# Refining an Antibody Fv Against a LAGLIDADG Homing Endonuclease Domain

The target is a homing endonuclease LAGLIDADG domain-containing protein from Hadesarchaea archaeon, possibly shown here as one domain of a longer chain. Enzymes of this family cut DNA at long recognition sites.

Target sequence: MYQKERDWILGYLEAKGSFTLNMVRAKDRLYQNPAFFLSQKEREPLLLLRDLTGWGEVRKVGRLYRWEIRRKREVMMLLEFLEGGFRTPTKRRQYEKWKEAVLQWKQRGRS

The binder is an antibody Fv, a heavy-chain variable domain paired with a light-chain one.

Starting design: VH: QVQLVQSGPEVKKPGTSMKISCKASGFKSKVNDVQWVRQARGQRLEWIGWIGKKLDMTNYAQKFQERVTITRDMSTSTAYMELSSLRSEDTAVYYCAAPGVAGRFLAYWGQGTLVTVSS VL: DIQMTQSPSSLSASVGDRVTITCRASQSGSYPVNWYQQKPGRAPKLLIYASRFIQSGVPSRFSGSGSGTDFTLTISSLQPEDFATYYCQQRHGDLETFGQGTKLEIK

Predicted structure:
Amino acid sequence: MYQKERDWILGYLEAKGSFTLNMVRAKDRLYQNPAFFLSQKEREPLLLLRDLTGWGEVRKVGRLYRWEIRRKREVMMLLEFLEGGFRTPTKRRQYEKWKEAVLQWKQRGRS
Amino acid sequence: QVQLVQSGPEVKKPGTSMKISCKASGFKSKVNDVQWVRQARGQRLEWIGWIGKKLDMTNYAQKFQERVTITRDMSTSTAYMELSSLRSEDTAVYYCAAPGVAGRFLAYWGQGTLVTVSS
Amino acid sequence: DIQMTQSPSSLSASVGDRVTITCRASQSGSYPVNWYQQKPGRAPKLLIYASRFIQSGVPSRFSGSGSGTDFTLTISSLQPEDFATYYCQQRHGDLETFGQGTKLEIK
Repeated sequence: MYQKERDWILGYLEAKGSFTLNMVRAKDRLYQNPAFFLSQKEREPLLLLRDLTGWGEVRKVGRLYRWEIRRKREVMMLLEFLEGGFRTPTKRRQYEKWKEAVLQWKQRGRS
Repeated sequence: QVQLVQSGPEVKKPGTSMKISCKASGFKSKVNDVQWVRQARGQRLEWIGWIGKKLDMTNYAQKFQERVTITRDMSTSTAYMELSSLRSEDTAVYYCAAPGVAGRFLAYWGQGTLVTVSS
Repeated sequence: DIQMTQSPSSLSASVGDRVTITCRASQSGSYPVNWYQQKPGRAPKLLIYASRFIQSGVPSRFSGSGSGTDFTLTISSLQPEDFATYYCQQRHGDLETFGQGTKLEIK
């Protein structure tokens, strides 16, 4: 990927992206299955993000479109992409909490 | 000047292992995602697997899962691909390739390494 | 397994011709396709990424389009250096799959 496209994607994700932690029960334990969502009114920028990264799916959610990255390996690729990329303290803090969940998810060995 | 430079050709006997290096230079990052692809004579390109740049995450095609190991040395910006239990059908040109920072399109390719497996 | 099928598997054409090569994925997933050119004894060269973007240094006579399961590579005016084998490639989940190739030969 070209540096201009990388910088554009990082800025877009920092401004509009959402780290999510989905709680899943397996046997007697609760686990966090992390995902990443980005919503907006226009579909075309989300399709561009999907096409340039090769990650996620775009679906309609109410009156918005949402780019959803949920597959374990795609979430891990996103983690590597985002590492060290965010500048605002709030987004970095959200990323670090989410990163912890992704690394725990990796260790469970599930796809 | 972005380059991927691979180790030289190898001639191997069946049942042995081979290990190819792929040194990256000219990239903004010390190490990038590295993918491995092979091509037997007259055949299509065949994806083997990849290694991620920071977490050493690997993913292998099912065909190679039991025999391939992809590793890296960050200090030398070099990735390695080792294939064990070699057979004659493993004779091919092996390429490393890199997509840059993100994505799966293979923008940069090594020059290729011919591995010949014969008794 | 997901398969990528290219059409035609070989093609003869003259300099100046417009050439279209197609690639069909066995499953729909709205995933993009990349296109590569390979000359004998050489590594593949990326031409088109994300179905439609021209790689830096690639001549503007190359273009890509398509979505769903059907994708095309077009060469608007064939040049002597364009005689090569062309491969499409798509990611399906965590796996990369290449088409079987289309050999483009001089007529």

Binder residues carry the prefix H: or L:, and target residues carry none. Numbering runs sequentially along each chain shown, not by an antibody scheme. Structures and changes in binding alike are a computational model's predictions; none has been observed in an experiment.

## The starting design and how it sits

The heavy chain lies over the target's later helices. In CDR-H2, H:W50 packs on M77, H:M57 on M76 and H:N59 on R73, while the backbones of H:K53 and H:L55 hydrogen-bond to E80 and K106. In CDR-H1, H:D33 sits close to E80, which carries the same negative charge. In CDR-H3, H:A102 packs on W55 and F81.

The light chain covers the region around D51 and L52. L:R52 forms a salt bridge with D51, L:F53 packs on L48 and L52, and L:Y49 hydrogen-bonds to E5. L:Q55 reaches Y2, L:R91 holds the backbone of G54, and L:D94 pairs with R73. This design is the first reference. Each variant is compared with the reference of the moment and replaces it only if predicted to bind better.

## L:D94->E

With L:D94->E in place, the target is predicted to be engaged about as well as by the reference, which stays unchanged. L:D94, in CDR-L3, packs on R73 and forms a salt bridge with it. Glutamate keeps the negative charge and the packing, but the modelled salt bridge is gone. The likely reason for so little change is that a similar acid still lies against the same arginine.

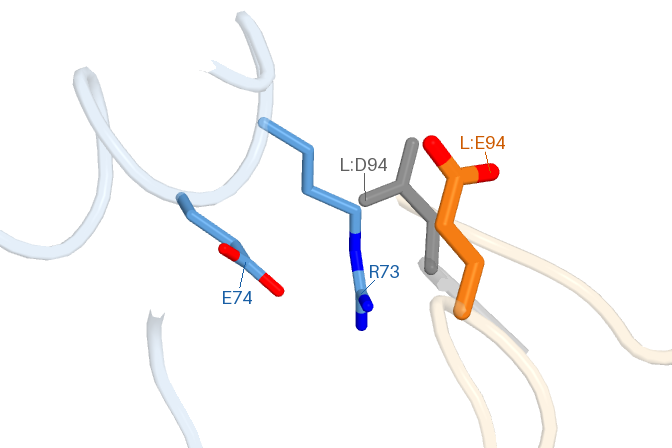
Close-up of L:D94->E beside target residues R73 and E74, with the old side chain gray, the new one orange and the target blue. Each close-up shows one of several predicted models, with close polar atoms joined by dashes; only those that persist from model to model count as bonds in the text.

## H:L55->K

Introducing H:L55->K is predicted to lower binding to the target, so the reference is retained. H:L55, in CDR-H2, offers a backbone hydrogen bond to K106. The model cannot place the lysine variant reliably, so its contacts are unknown. A plausible reason is charge: the substitution brings a positive side chain to a site beside the positive K106.

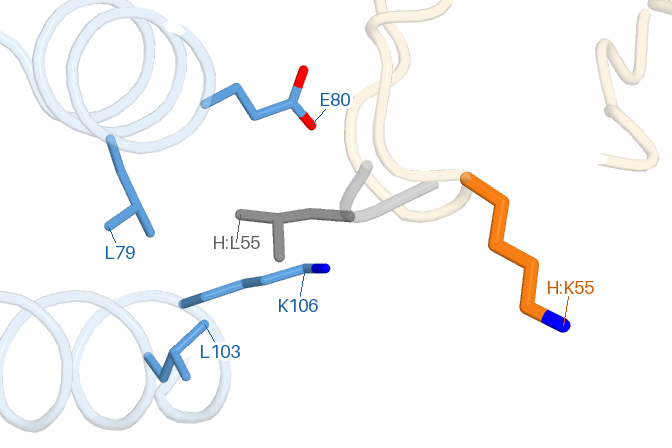
Close-up of H:L55->K, with the variant laid onto the earlier design's pose, near L79, E80, L103 and K106.

## L:S30->V

L:S30->V is predicted to be neutral for binding relative to the reference, which carries on as before. L:S30, in CDR-L1, contacts R50 through a backbone hydrogen bond. Valine has no steady contact with the target. Since the serine side chain was not making that bond, its replacement probably costs little directly, and the bond itself seems dispensable.

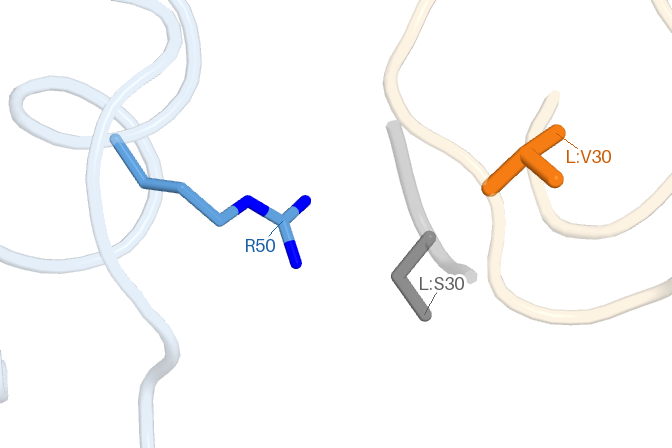
Close-up of L:S30->V near target residue R50.

## H:D33->Y

With H:D33->Y in place, the target is predicted to be engaged better than by the reference, and this variant becomes the new reference. The aspartate in CDR-H1 sat near E80, negative beside negative. Tyrosine removes that charge and packs on M77. The gain probably reflects both relief of repulsion and the added aromatic surface. Elsewhere, the backbone of H:G103 now bonds to that of L52, and L:D94 forms a salt bridge with R71, although L:R91 also comes near R71, a like charge.

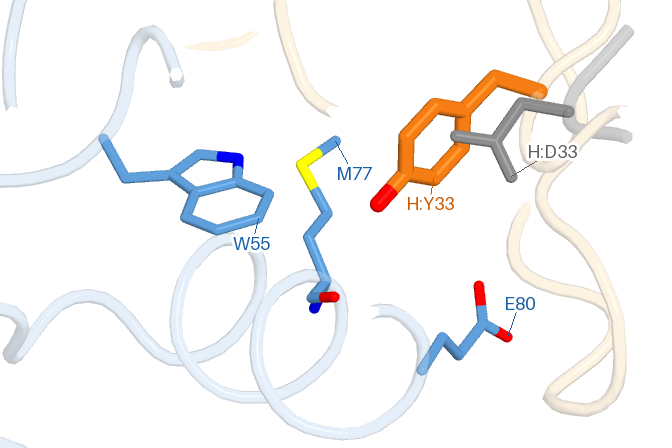
Close-up of H:D33->Y near target residues W55, M77 and E80.

## H:M57->L

Introducing H:M57->L is predicted to leave binding to the target intact, at about the level of the reference, which remains in place. H:M57, in CDR-H2, packs on M76 and M77; leucine keeps only the M76 contact. The backbone bond from H:K54 to E80 and the packing of H:F105 on Y2 also disappear, as does the closeness of L:R91 to R71. One hydrophobic side chain replacing another probably preserves enough of the greasy contact.

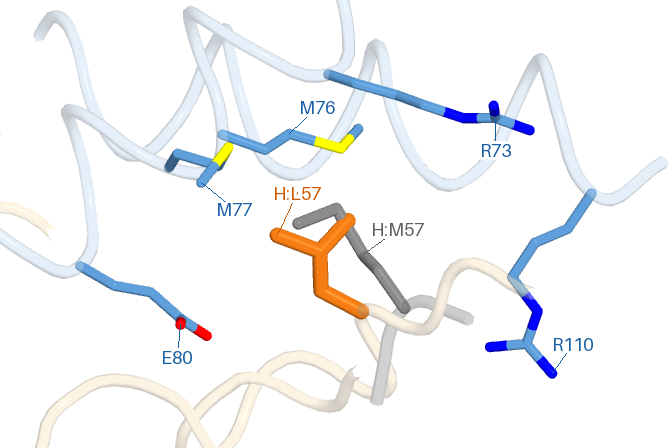
Close-up of H:M57->L near target residues R73, M76, M77, E80 and R110.

## L:H92->R

L:H92->R is predicted to be detrimental to binding relative to the reference, which is kept. Neither histidine nor arginine at this CDR-L3 position has a steady contact with the target. The visible change is next door: L:R91 loses its hydrogen bond to the backbone of G54 and its salt bridge with E74, along with its approach to R71. The substitution may act indirectly, by disturbing this neighbour.

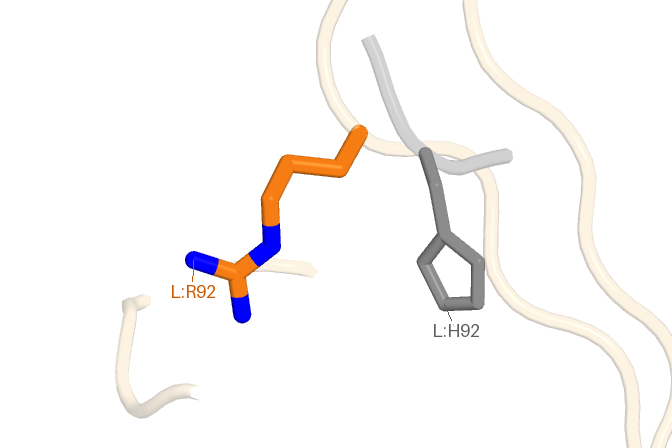
Close-up of L:H92->R, where no target residue is close enough to be drawn.

## L:G29->K

With L:G29->K in place, the target is predicted to be engaged worse than by the reference, which is not replaced. This CDR-L1 position touches nothing on the target, before or after. H:V101 gains packing on Y2, while H:L55 loses its packing on K106 and L:R91 loses its salt bridge with E74. These losses agree with the outcome, but the contacts do not show how a distant lysine would cause them.

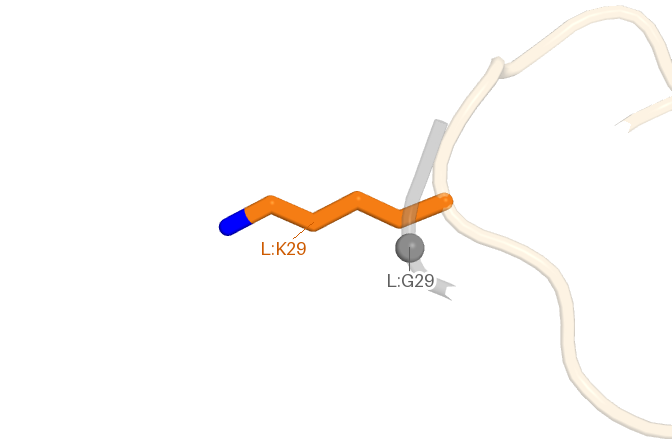
Close-up of L:G29->K, where no target residue is close enough to be drawn.

## H:L55->W + H:G103->L + L:P32->A

Introducing H:L55->W, H:G103->L and L:P32->A together is predicted to raise binding to the target, and the triple variant becomes the reference. In CDR-H2, leucine packed on M76, E80 and K106; tryptophan packs on L79, E80, E83 and L103, with a backbone bond to K106. In CDR-H3, H:L103 only grazes the target's W55, and the earlier backbone bond to L52 is lost. In CDR-L1, alanine packs on D51 as proline did.

H:V101 gains packing on Y2, and L:R91 exchanges the backbone of G54 for that of T53. The broad aromatic surface of H:W55 is a reasonable candidate for the gain, but the three substitutions came together and their shares cannot be separated.

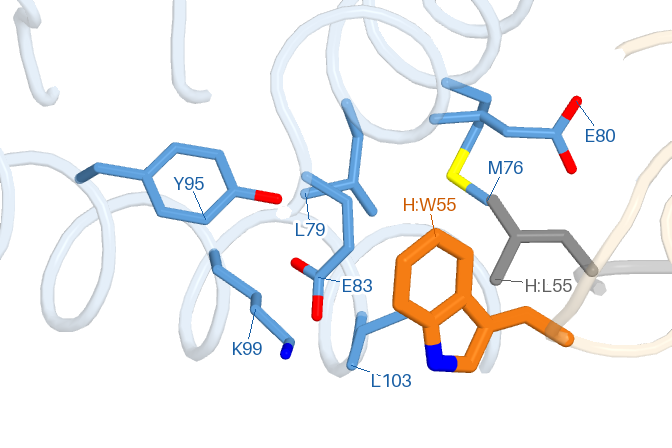
Close-up of H:L55->W near target residues M76, L79, E80, E83, Y95, K99 and L103.

## H:N59->W + L:R52->L + L:F53->D

H:N59->W, L:R52->L and L:F53->D are together predicted to be strongly detrimental to binding relative to the reference, which stands. In CDR-H2, asparagine had packed on R73 and hydrogen-bonded to it; tryptophan packs on K72, R73 and M76. In CDR-L2, L:L52 packs on the target's L52 but gives up the salt bridge with D51, and L:D53 loses the aromatic packing on L48 and L52.

L:Y49 also stops packing on E5 and L52. The damage probably lies in the light chain, where a charge pair and a hydrophobic contact vanish together, though this variant cannot divide the blame.

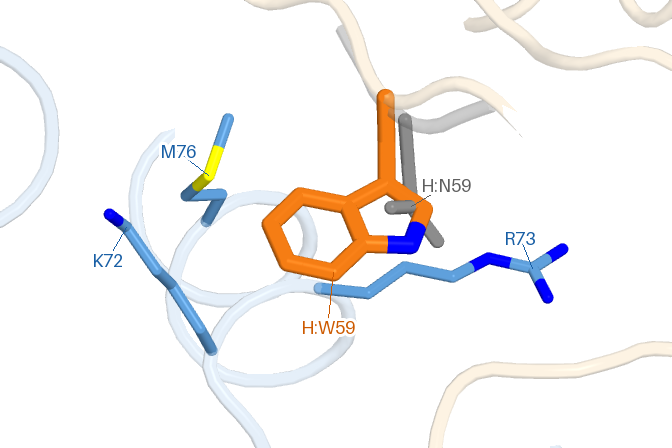
Close-up of H:N59->W, with the old binder laid onto the new pose, near target residues K72, R73 and M76.

## L:G93->R

With L:G93->R in place, the target is predicted to be engaged about as well as by the reference, which does not change. Glycine at this CDR-L3 position makes only slight contact with E74. Arginine packs on R71, but brings a second positive charge close to it. Added packing and like-charge repulsion may roughly cancel.

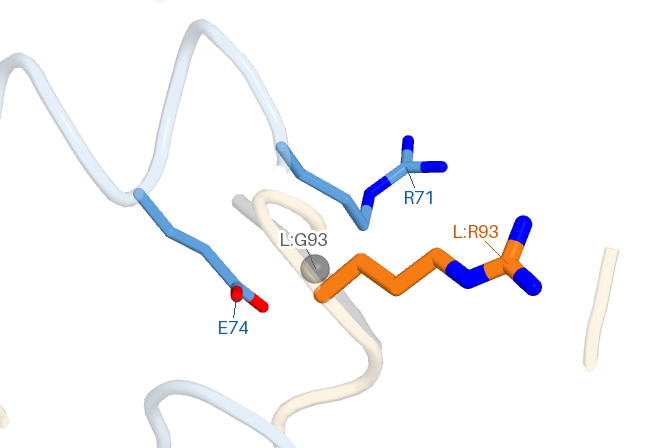
Close-up of L:G93->R near target residues R71 and E74.

## L:S56->G + L:G93->R + L:D94->Y

Introducing L:S56->G, L:G93->R and L:D94->Y together is predicted to leave binding to the target intact, and the reference is again retained. In CDR-L2, glycine reduces serine's packing on M1 to a light touch, and the neighbouring L:Q55 no longer packs on Y2. In CDR-L3, L:R93 lies against R71 as it did alone, while L:Y94 still packs on R73 without the salt bridge. Tyrosine's large surface may offset the lost charge pair, but the combination does not isolate that effect.

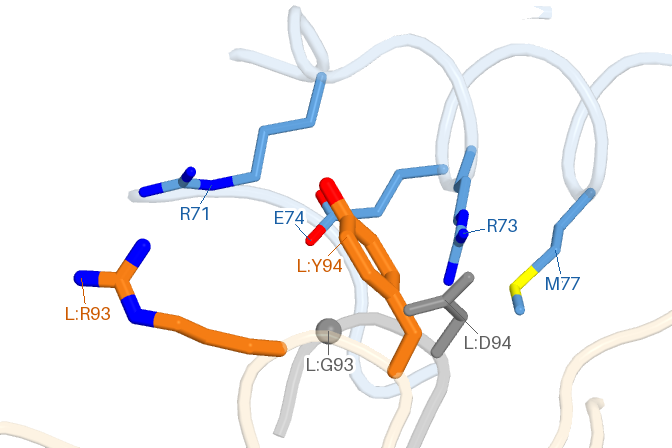
Close-up of L:D94->Y and L:G93->R near target residues R71, R73, E74 and M77.

## L:R52->I

L:R52->I is predicted to be detrimental to binding relative to the reference, which stays as it is. Arginine in CDR-L2 forms a salt bridge with D51; isoleucine makes no steady contact. Loss of this charge pair is the simplest explanation, and here the position is tested alone. H:A107 also loses its packing on Y2, and L:R91 its bond to the backbone of T53.

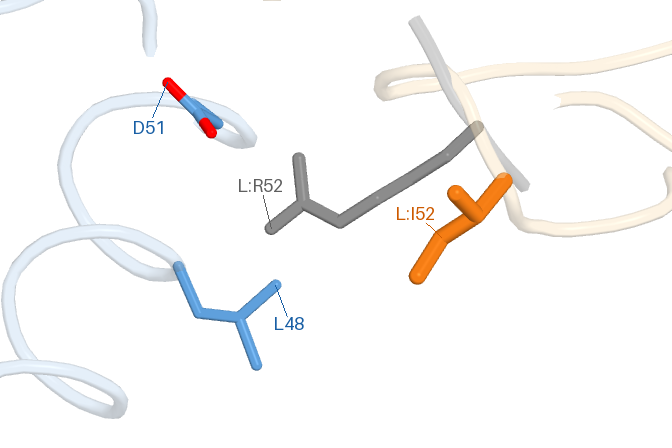
Close-up of L:R52->I near target residues L48 and D51.

## L:A32->S

With L:A32->S in place, the target is predicted to be engaged about as well as by the reference, which is carried on. Both alanine and serine pack on D51 from this CDR-L1 position. Their similar size probably accounts for the small effect, even though L:R91 loses its bond to the backbone of T53.

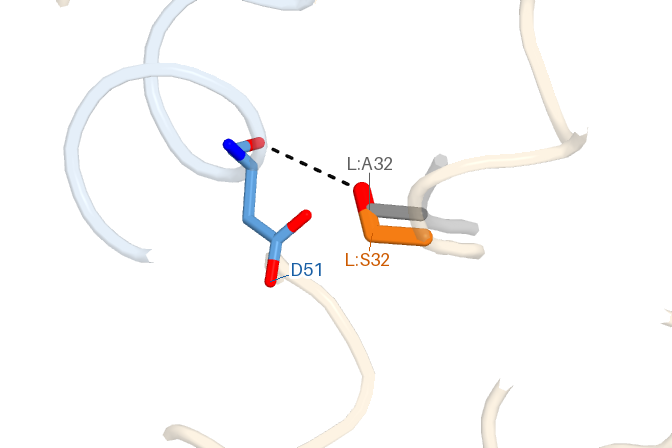
Close-up of L:A32->S near target residue D51.

## L:Q55->G

Introducing L:Q55->G is predicted to raise binding to the target, and the variant becomes the reference. Glutamine in CDR-L2 packs on Y2 and hydrogen-bonds to it; glycine scarcely meets it. Its neighbour L:S56 takes over, packing on Y2 and forming a backbone hydrogen bond to it. The smaller residue may make room for that exchange. H:N32 also gains a hydrogen bond to E80, while L:R91 loses the one to T53.

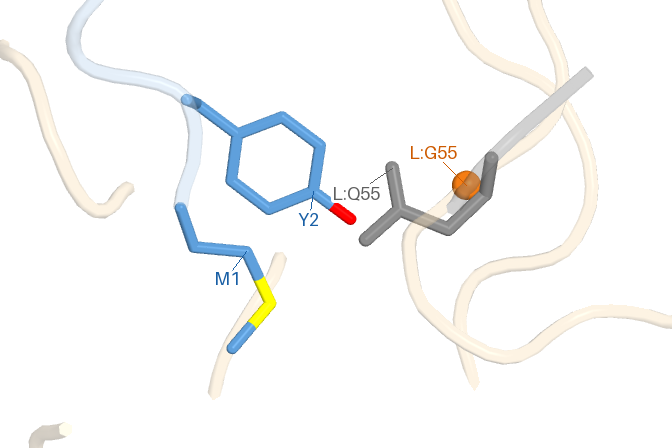
Close-up of L:Q55->G near target residues M1 and Y2.

## L:H92->R in the present reference

L:H92->R is predicted to be neutral for binding relative to this reference, which is kept. Histidine brushes E57, R71 and E74, and arginine makes no steady contact. The same substitution was predicted to be harmful in an earlier background, where L:R91 lost its bond to G54. That bond is already absent here, which may be why less is lost.

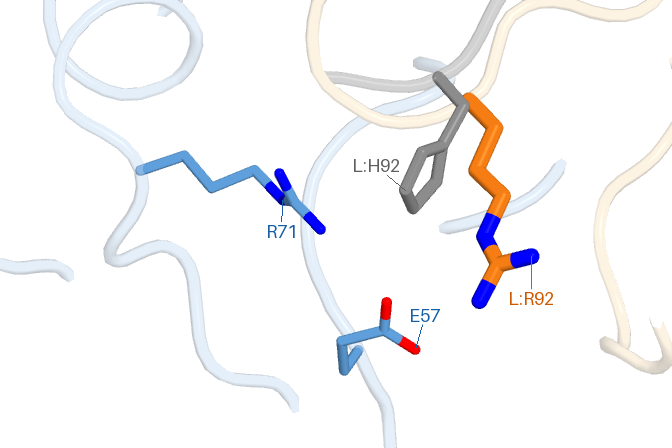
Close-up of L:H92->R near target residues E57 and R71.

## The final design

The best design carries H:D33->Y, H:L55->W, H:G103->L, L:P32->A and L:Q55->G. It is predicted to bind far better than the starting design, through an interface the model places with confidence.

Final design: VH: QVQLVQSGPEVKKPGTSMKISCKASGFKSKVNYVQWVRQARGQRLEWIGWIGKKWDMTNYAQKFQERVTITRDMSTSTAYMELSSLRSEDTAVYYCAAPGVALRFLAYWGQGTLVTVSS VL: DIQMTQSPSSLSASVGDRVTITCRASQSGSYAVNWYQQKPGRAPKLLIYASRFIGSGVPSRFSGSGSGTDFTLTISSLQPEDFATYYCQQRHGDLETFGQGTKLEIK

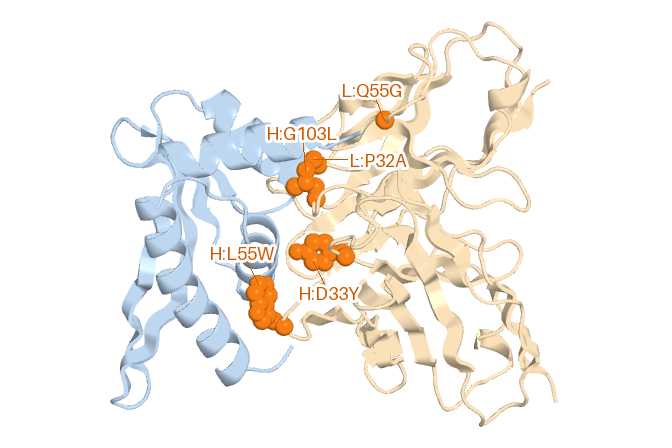
The whole final complex, with the target pale blue, the binder pale orange and the side chains that differ from the start shown as orange spheres.

## What this target wants from a binder

On the heavy chain, the predictions favor an uncharged aromatic at H:33, where tyrosine packs on M77 and E80 and aspartate would face E80's like charge. At H:55 they favor a broad aromatic over lysine: tryptophan spans L79, E80, E83, K99 and L103, although its benefit was seen only alongside two other substitutions. H:57 needs a hydrophobic side chain, and leucine serves about as well as methionine.

On the light chain, arginine at L:52 deserves protection because it pairs with D51; isoleucine alone is predicted to weaken binding. L:F53 packs on L48 and L52, so an acid there is a poor prospect, though it was tested only in combination. A small residue suits L:32, and glycine suits L:55, where L:S56 can then meet Y2.

Other positions are more forgiving. L:30 accepts valine, L:93 accepts arginine, and L:94 accepts glutamate, or tyrosine in combination. Arginine at L:92 depends on its background, and lysine at L:29 is best avoided on the evidence of one earlier background. Above all, the predictions favor matching charge with its opposite, keeping acids away from E80, and covering the M76, M77 and L79 surface with hydrophobic or aromatic side chains.